# Mutating a minibinder against a C40 family peptidase

The target is a C40 family peptidase from Limnohabitans radicicola.

Target sequence: MKVTADDVVRTARSWLGTPYHHQGRLKGVGVDCAGLLVGVAQELGLSDFDVMGYTMRPDGESLRRHCDMQMKSITREELAAGDVLLFTFDAHPGHLGILSTPEHLIHAYLPRRKVVEHGMDAWWWAQAAGFYRFPGVH

Starting binder sequence: MSIEDLLDELEDLIGDNDELANVLMRLQMLVYYGSSSKSAYEKLLREVRRKIREARRRARSGSDERAIEVYEIMIEVLERALYYR

The predicted pose of the binder on its target:
């Protein structure tokens, strides 16, 4: 079955409002930034996107290695709605989100205690450290 | 009030201000996810101190006053994390 970028965005939006929980993977109950990606992939039948003990790490290099292993690395020019952004803050924690429009991000966002969608500003773009596409998305 | 209580208060105070939310996320990630690096805390503390100085110079609106209040609490959290734990 062919999964489109629109399918990814629609699925990600269905997680809006899911409360933030560290290592959470359960829609409507609790999710963290990696858990949102796992959940969206599972709902779309992209089950090769694996939950093999993946956990959020304090450093962005570890998170990048997981993304590199499980998704297609793409360029900023290739980046489109439905794709994944990896962010790094202060060289320690990494963070993940899904681009819902060319300028909007869906992510589990701790300051708001839930999955939210908001506009990307210059600050968020400056924190972007990697760009990825789910395997099997067209 | 505990560090956790102060962070909960900050979540309420930031309202819909995205700049404050972004800084709060950085603070929360240091506190909750366990970087023990004093240098990371010191770097963020210097940045927050710069931001509060800028906000105080501009303090001509309620938005600036709210930002100052938020940054004051963030400084308290950072100082506790540096000097008491």
């Amino acid at each position: 079955m062919k999964v489109t970028a629109d399918d990814v965005v629609r699925t990600a939006r269905s997680w809006l409002g899911t409360p933030y929980h560290h290592q959470g993977r359960l829609k409507g109950v609790g999710v963290d930034c990696a858990g949102l990606l796992v959940g969206v992939a599972q709902e779309l039948g992209l089950s090769d996107f694996d939950v093999m003990g993946y956990t959020m790490r304090p450093d962005g290099e570890s998170l990048r290695r997981h993304c590199d292993m499980q998704m297609k690395s793409i360029t900023r020019e290739e980046l489109a709605a439905g794709d994944v952004l990896l962010f790094t803050f202060d060289a320690h924690p990494g963070h993940l989100g899904i681009l819902s429009t060319p300028e909007h991000l869906i992510h589990a966002y701790l300051p708001r205690r839930k999955v939210v969608e908001h506009g990307m500003d210059a600050w968020w773009w400056a924190q972007a450290a990697g760009f990825y596409r789910f395997p099997g998305v067209h | 009030m505990s560090i956790e209580d102060l962070l909960d208060e900050l979540e309420d105070l930031i309202g819909d201000n995205d700049e404050l939310a972004n800084v709060l996320m950085r603070l929360q990630m240091l506190v909750y996810y366990g970087s023990s690096s004093k240098s990371a805390y010191e770097k963020l503390l210097r940045e927050v101190r710069r931001k509060i100085r800028e906000a105080r110079r501009r303090a001509r609106s309620g938005s600036d006053e709210r930002a100052i209040e938020v940054y004051e609490i963030m400084i308290e959290v950072l100082e506790r994390a540096l000097y008491y734990r």

Every structure and every effect on binding described here is computed by a predictive model, not measured.

## Helices 1 and 2

Q: With the starting design as parent, what comes of mutating alanine 21 to serine in binder helix 2?

A: The candidate ranks far worse. Ala21 rests against target Tyr109 and hydrogen-bonds to it through the backbone, whereas the serine version has no reliable placement. An added hydroxyl may be unwelcome so close to the aromatic ring.

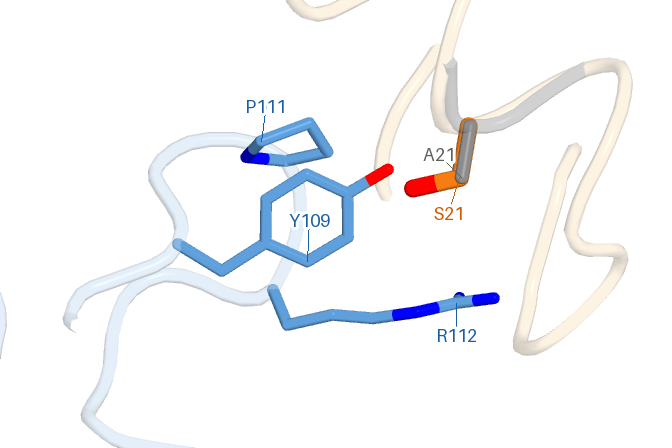
Alanine 21 to serine, overlaid on the parent's pose, with the old side chain gray, the new one orange, and target Tyr109, Pro111 and Arg112 blue. Each close-up shows one of several predicted models, with close polar atoms joined by dashes; the text goes by what most predictions agree on, which may be fewer bonds.

Q: How does glutamate 11 to aspartate, in helix 1, fare?

A: It is predicted to destabilize the complex greatly. The parent's Glu11 lies along target Arg113 and forms a salt bridge with it. Aspartate keeps the charge, yet the binding mode becomes uncertain, perhaps because the shorter side chain holds that charge in an awkward spot.

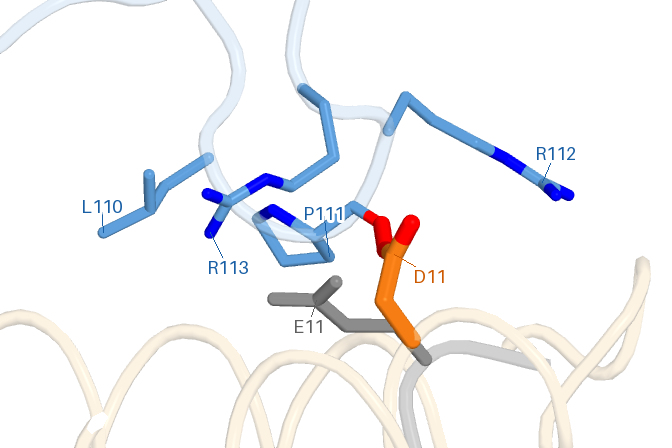
Glutamate 11 to aspartate, beside target Leu110, Pro111, Arg112 and Arg113.

Q: What about alanine 21 to glutamate with methionine 29 to serine, both in helix 2?

A: This pair ranks far worse. In the parent, Ala21 meets target Tyr109 and Met29 meets target Pro93, but the candidate cannot be placed with confidence. Crowding a charge against the ring or removing nonpolar cover from the proline could each be responsible.

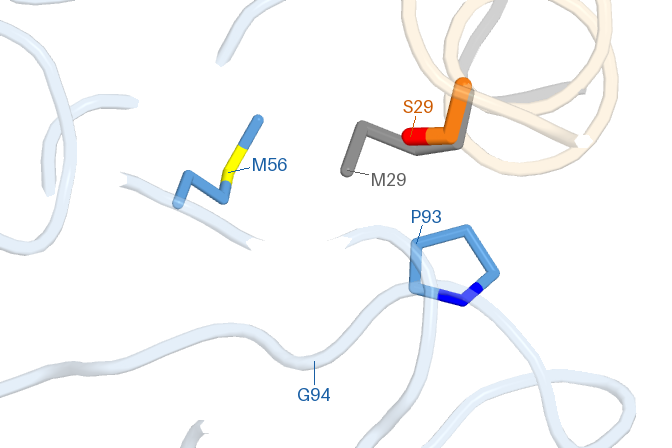
Methionine 29 to serine, overlaid on the parent's pose near target Met56, Pro93 and Gly94.

Q: What does methionine 25 to phenylalanine do in the middle of helix 2?

A: It is predicted to stabilize the complex, and this candidate becomes the parent. Met25 sits among target Phe89, His95, Tyr109 and Pro111. Phe25 keeps those partners and also reaches target Trp124, although binder Asn22 loses its hydrogen bond to that tryptophan. A broad, rigid ring probably fills this largely aromatic pocket better than a flexible chain.

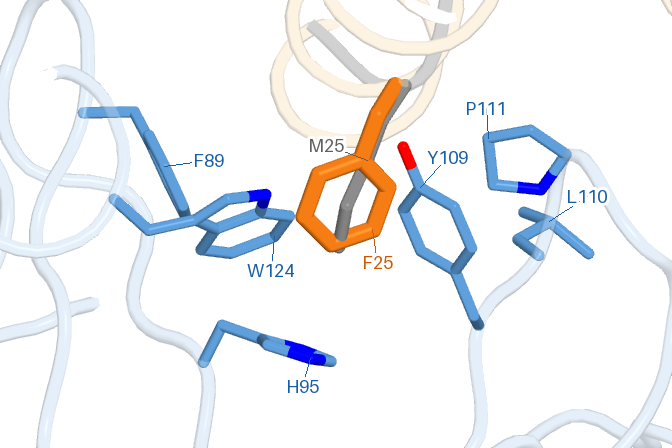
Methionine 25 to phenylalanine, among target Phe89, His95, Tyr109, Leu110, Pro111 and Trp124.

## The rim of the interface

Q: How does aspartate 8 to asparagine in helix 1, with aspartate 18 to lysine in helix 2, compare?

A: It ranks worse. Binder Asp8 has a backbone hydrogen bond to target Arg113, which Asn8 only grazes. Binder Asp18 pairs with target Arg112, while Lys18 merely brushes target Asp121. Also lost are the salt bridges from binder Asp12 and Arg26 to target Arg113 and Asp90, respectively, and binder Gly15's backbone hydrogen bond to Arg112. Making the binder more positive near these arginines may loosen the whole edge.

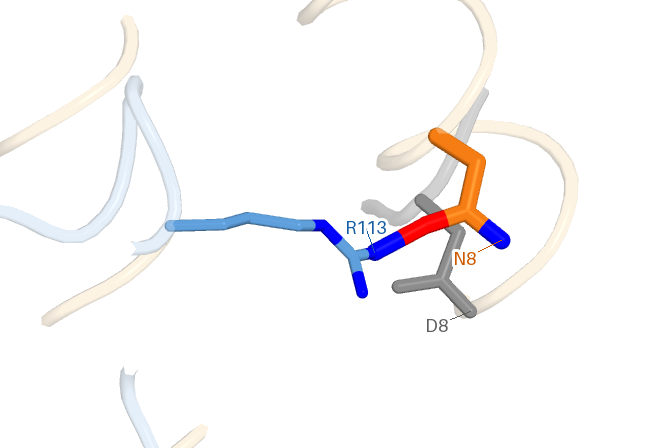
Aspartate 8 to asparagine, next to target Arg113.

Q: And aspartate 18 to serine, combined with serine 37 to aspartate in a binder loop?

A: The candidate ranks better, so both mutations pass into the parent. Ser18 gives up the salt bridge to target Arg112, and position 37 has no lasting target contact before or after. Elsewhere, binder Asn22 regains its hydrogen bond to target Trp124, and binder Lys43 gains a salt bridge to target Asp90. The benefit seems indirect and cannot be assigned to either mutation.

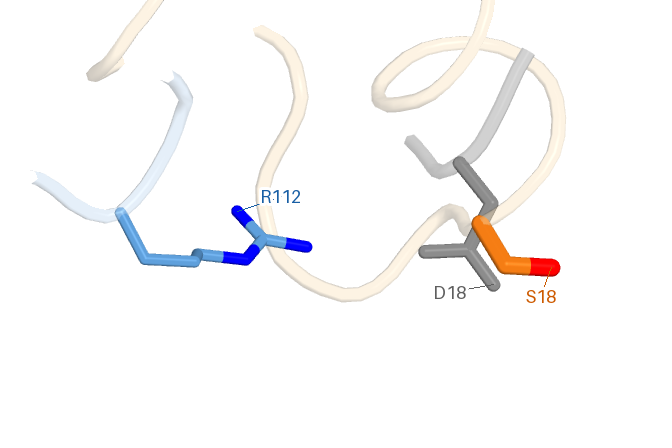
Aspartate 18 to serine, next to target Arg112.

## Across the binder's helical face

Q: What follows from isoleucine 14 to leucine in helix 1, with asparagine 22 to phenylalanine in helix 2?

A: Together they are predicted to destabilize the complex. Either residue at position 14 only skims target Pro111 and Arg112. Asn22 hydrogen-bonds to target Tyr109 and Trp124 and leans on Trp123; Phe22 lies against all of these plus target Phe89, with a backbone hydrogen bond to Tyr109.

The binder shifts, bringing its Ser18 to target Asp121, Trp123 and Trp124, while its Phe25, Arg26 and Gln28 lose their respective contacts with target Trp124, Trp123 and Pro111. The new contacts apparently fail to repay the disturbed packing.

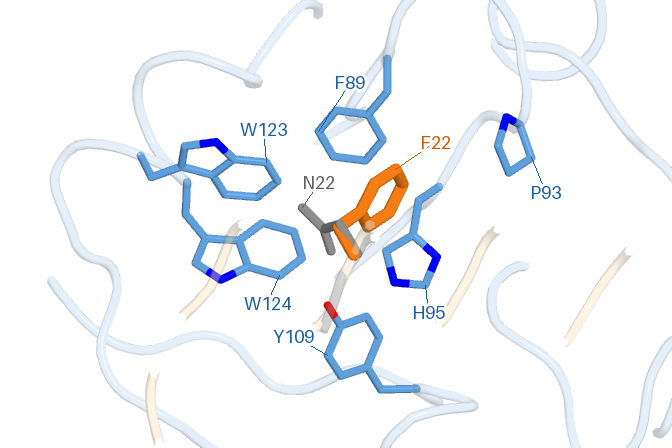
Asparagine 22 to phenylalanine, with the parent overlaid on the new pose, near target Phe89, Tyr109, Trp123 and Trp124.

Q: Where does a candidate with alanine 21 to isoleucine and tyrosine 33 to lysine, both in helix 2, rank?

A: Far worse, and no dependable pose emerges. Branched isoleucine may be too bulky where Ala21 meets target Tyr109. Lysine, meanwhile, is a poor mimic of Tyr33, which hydrogen-bonds to target Tyr20 and His22 and lies against target His22 and Pro58. Either change could explain the drop.

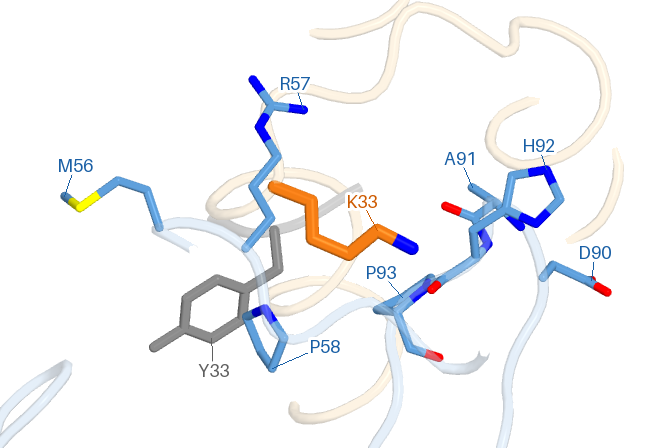
Tyrosine 33 to lysine, overlaid on the parent's pose near target Met56, Arg57, Pro58 and Pro93.

Q: What is the effect of glutamate 11 to alanine?

A: The ranking is essentially unchanged, and the parent is kept. Ala11 gives up glutamate's packing and salt bridge with target Arg113, leaving faint contact with that residue and target Pro111. The salt bridge therefore looks dispensable, which suggests that aspartate did more harm than simply breaking it.

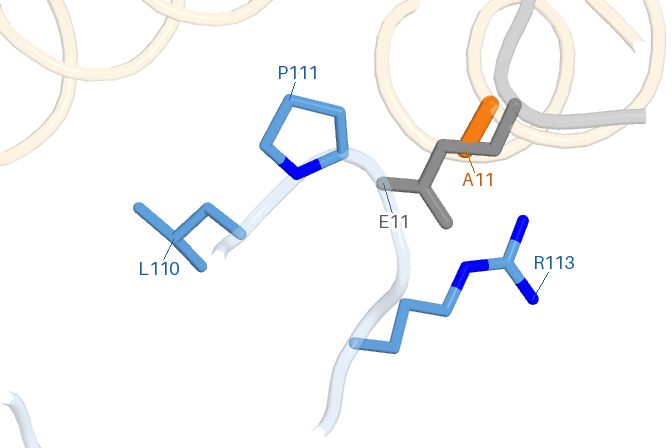
Glutamate 11 to alanine, beside target Leu110, Pro111 and Arg113.

Q: How do asparagine 22 to valine and tyrosine 32 to asparagine, both in helix 2, work out?

A: Strong destabilization is predicted, with the binder's placement left uncertain. Valine's side chain cannot replace Asn22's hydrogen bonds to target Tyr109 and Trp124. Asparagine is probably too short to stand in for Tyr32, which covers target Leu110 and hydrogen-bonds to target Arg113. The two effects cannot be separated here.

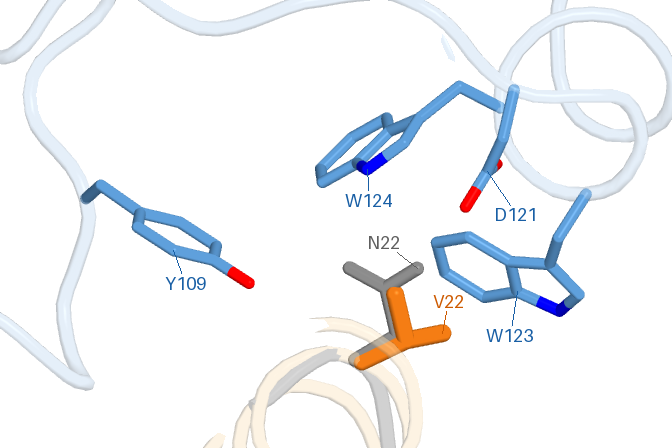
Asparagine 22 to valine, overlaid on the parent's pose near target Tyr109, Asp121, Trp123 and Trp124.

Q: What happens with leucine 24 to glutamate in helix 2?

A: This candidate ranks far worse and has no convincing bound arrangement. Leu24 sits against the nonpolar ring of target Pro111. A carboxylate there would likely have to shed water without gaining a partner for its charge.

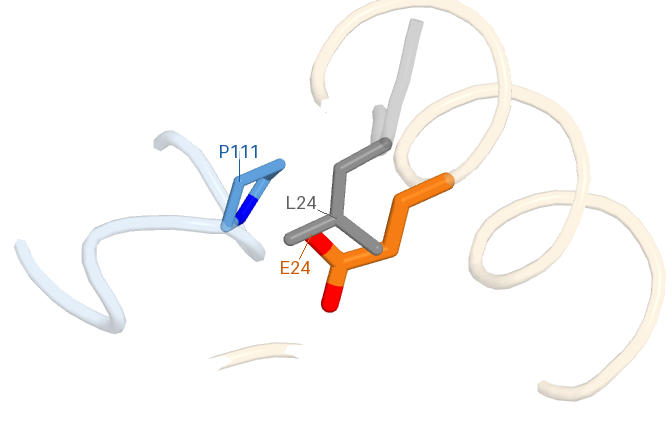
Leucine 24 to glutamate, next to target Pro111.

Q: What of phenylalanine 25 to histidine, together with alanine 40 to glycine in helix 3?

A: They are predicted to destabilize the complex severely, and no trustworthy pose remains. The parent's Phe25 nestles among target Phe89, His95, Tyr109, Leu110, Pro111 and Trp124, while its Ala40 hardly reaches target Asp90. A smaller, more polar ring plausibly suits the pocket poorly, though glycine could also weaken helix 3.

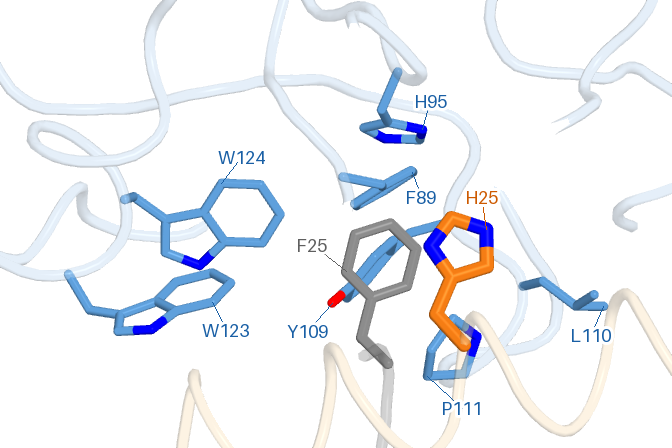
Phenylalanine 25 to histidine, among target Phe89, His95, Tyr109, Pro111 and Trp124.

## Binder position 11 and the far end of helix 2

Q: How does glutamate 11 to tryptophan rank?

A: Far worse than the parent. Glu11 fits alongside target Arg113, but with tryptophan the model cannot settle on a complex. Since alanine is tolerated, the bulky indole is a likelier cause than the missing charge.

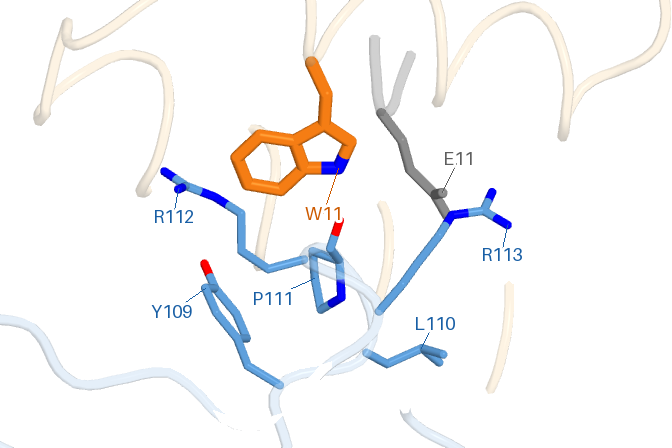
Glutamate 11 to tryptophan, beside target Tyr109 through Arg113.

Q: What if glutamate 11 to aspartate is paired with tyrosine 33 to histidine?

A: The prediction is a large destabilization, with no credible pose. At stake are Glu11's salt bridge to target Arg113 and Tyr33's hydrogen bonds to target Tyr20 and His22, which a shorter ring may not reach. Aspartate alone ranks far worse in the starting design, so this result says little about histidine.

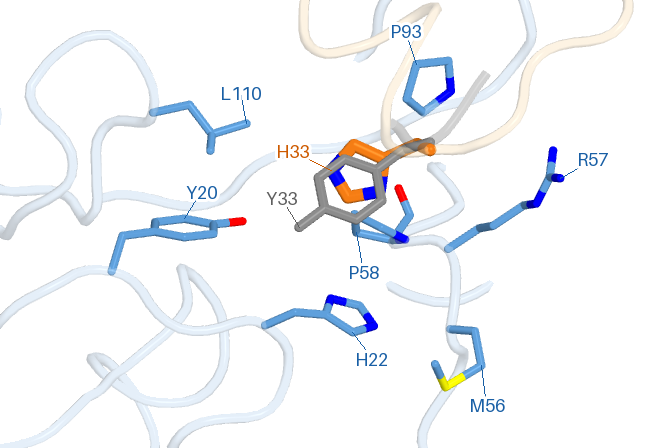
Tyrosine 33 to histidine, overlaid on the parent's pose near target Tyr20, His22, Pro58 and Pro93.

Q: And glutamate 11 to alanine with tyrosine 32 to histidine?

A: The candidate ranks worse. Ala11 again only brushes target Pro111 and Arg113. His32 loses tyrosine's hydrogen bond to Arg113 and most of its contact with target Leu110. Because Ala11 alone is neutral, the smaller ring at 32 is the probable cause, although loosening both links to Arg113 at once may matter.

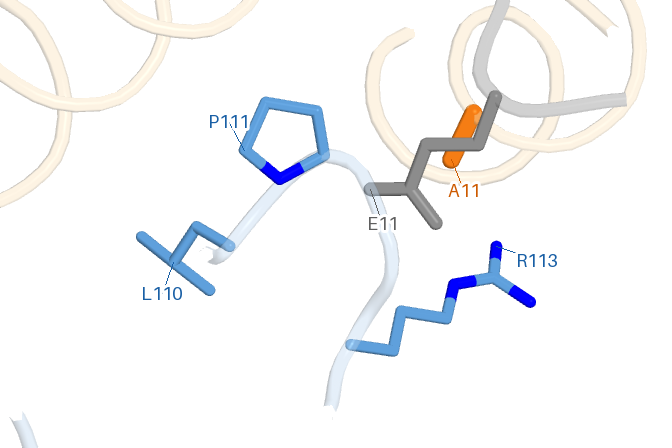
Glutamate 11 to alanine, with target Leu110, Pro111 and Arg113.

## Around binder position 22

Q: What do asparagine 22 to aspartate and phenylalanine 25 to asparagine do together?

A: They rank far worse, leaving the binding mode unresolved. Asn25 offers a small polar amide where Phe25 fills the target's aromatic pocket. Asp22 cannot donate side-chain hydrogen bonds as Asn22 can near target Tyr109 and Trp124, and it may repel target Asp121. Both changes could contribute.

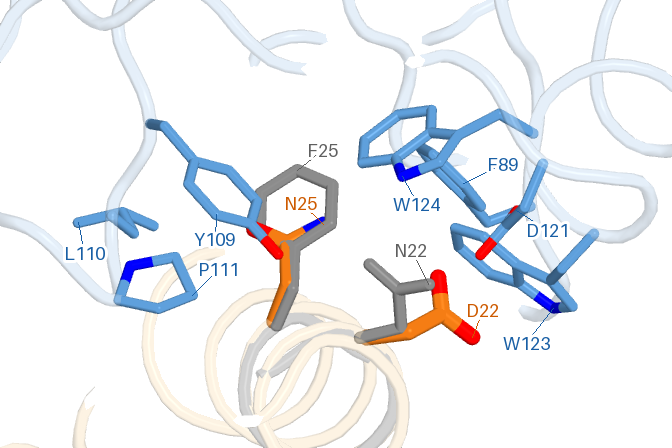
Phenylalanine 25 to asparagine and asparagine 22 to aspartate, overlaid on the parent's pose near target Phe89, Tyr109, Asp121 and Trp124.

Q: How does asparagine 22 to methionine fare on its own?

A: It is predicted to destabilize the complex sharply. Asn22 touches target Trp123 and hydrogen-bonds to target Tyr109 and Trp124, whereas the methionine candidate finds no reliable fit. Despite its aromatic surroundings, this position seems to need polar bonding more than extra hydrophobic surface.

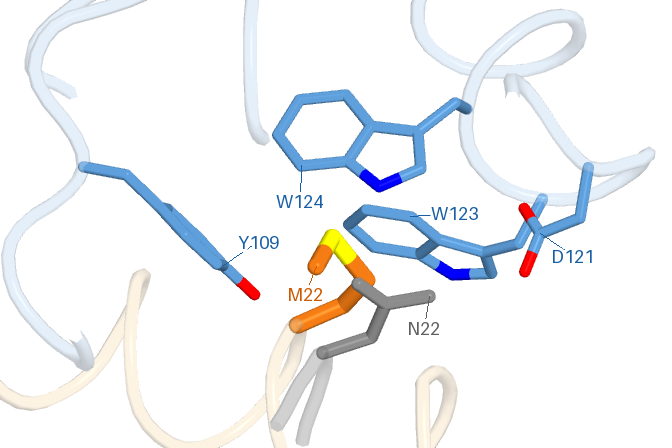
Asparagine 22 to methionine, near target Tyr109, Asp121, Trp123 and Trp124.

Q: What about asparagine 22 to glutamine with arginine 26 to glutamate, one helical turn along?

A: This candidate ranks far worse. Gln22 still touches target Trp123 but loses the hydrogen bonds to target Tyr109 and Trp124, as though its longer side chain misplaces the amide. Glu26 keeps only a trace of Arg26's packing against Trp123 and reverses the charge, so it may share the blame.

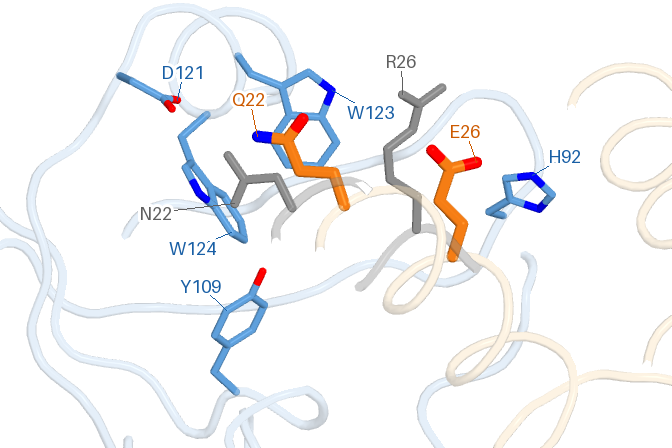
Asparagine 22 to glutamine and arginine 26 to glutamate, near target His92, Tyr109, Trp123 and Trp124.

Q: What results from aspartate 8 to glutamate with asparagine 22 to histidine?

A: The pair is predicted to stabilize the complex, and both mutations are kept. Asp8 grazes target Arg113, while Glu8 has no persistent target contact. His22 trades asparagine's hydrogen bond to target Tyr109 for one to target Asp121, keeps the bond to target Trp124, and lies against both Trp123 and Trp124. Binder Ala21 loses its packing with Tyr109. Histidine's blend of polar nitrogens and a flat ring plausibly suits this site, but no candidate separates it from Glu8.

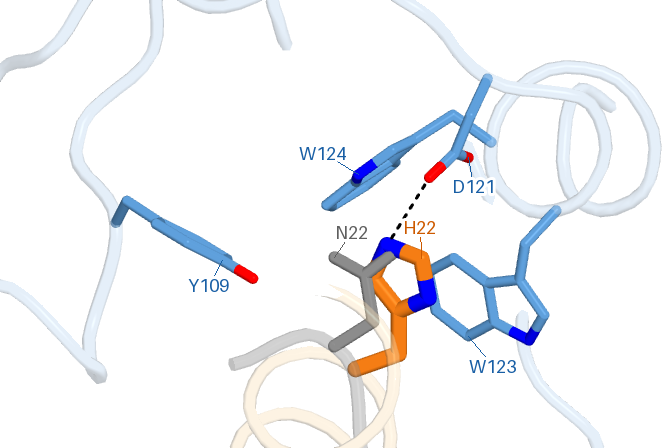
Asparagine 22 to histidine, near target Tyr109, Asp121, Trp123 and Trp124.

## The whole interface

That last candidate is the best overall, ranking far better than the start, with a confidently predicted interface. It carries aspartate 8 to glutamate, aspartate 18 to serine, asparagine 22 to histidine, methionine 25 to phenylalanine and serine 37 to aspartate.

Final binder sequence: MSIEDLLEELEDLIGDNSELAHVLFRLQMLVYYGSSDKSAYEKLLREVRRKIREARRRARSGSDERAIEVYEIMIEVLERALYYR

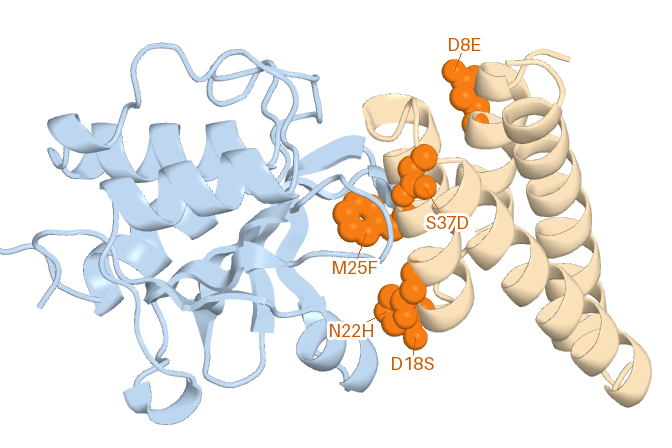
The final complex, with the target pale blue, the binder pale orange and the side chains that differ from the start as orange spheres.

The predictions favor an interface carried by binder helix 2. At its center, Phe25 fills the pocket around target Phe89, His95, Tyr109 and Trp124, and nonpolar Leu24 covers target Pro111. Binder position 22 does best with a compact hydrogen-bond donor, histidine or asparagine, beside target Trp123 and Trp124. Tyrosine appears preferred at binder position 32, against target Leu110 and Arg113. Binder Tyr33, reaching target Tyr20 and His22, also looks worth keeping, though it is never mutated alone.

The predictions disfavor replacing binder Ala21, even with serine, putting glutamate at 24, or putting methionine at 22. Paired mutations also argue against other hydrophobic residues at 22 and polar ones at 25. Binder position 11 accepts glutamate or alanine but not aspartate or tryptophan. Individual salt bridges to target Arg112 and Arg113 appear expendable, so the modelled complex seems to depend more on snug nonpolar packing and well-placed hydrogen bonds along helix 2.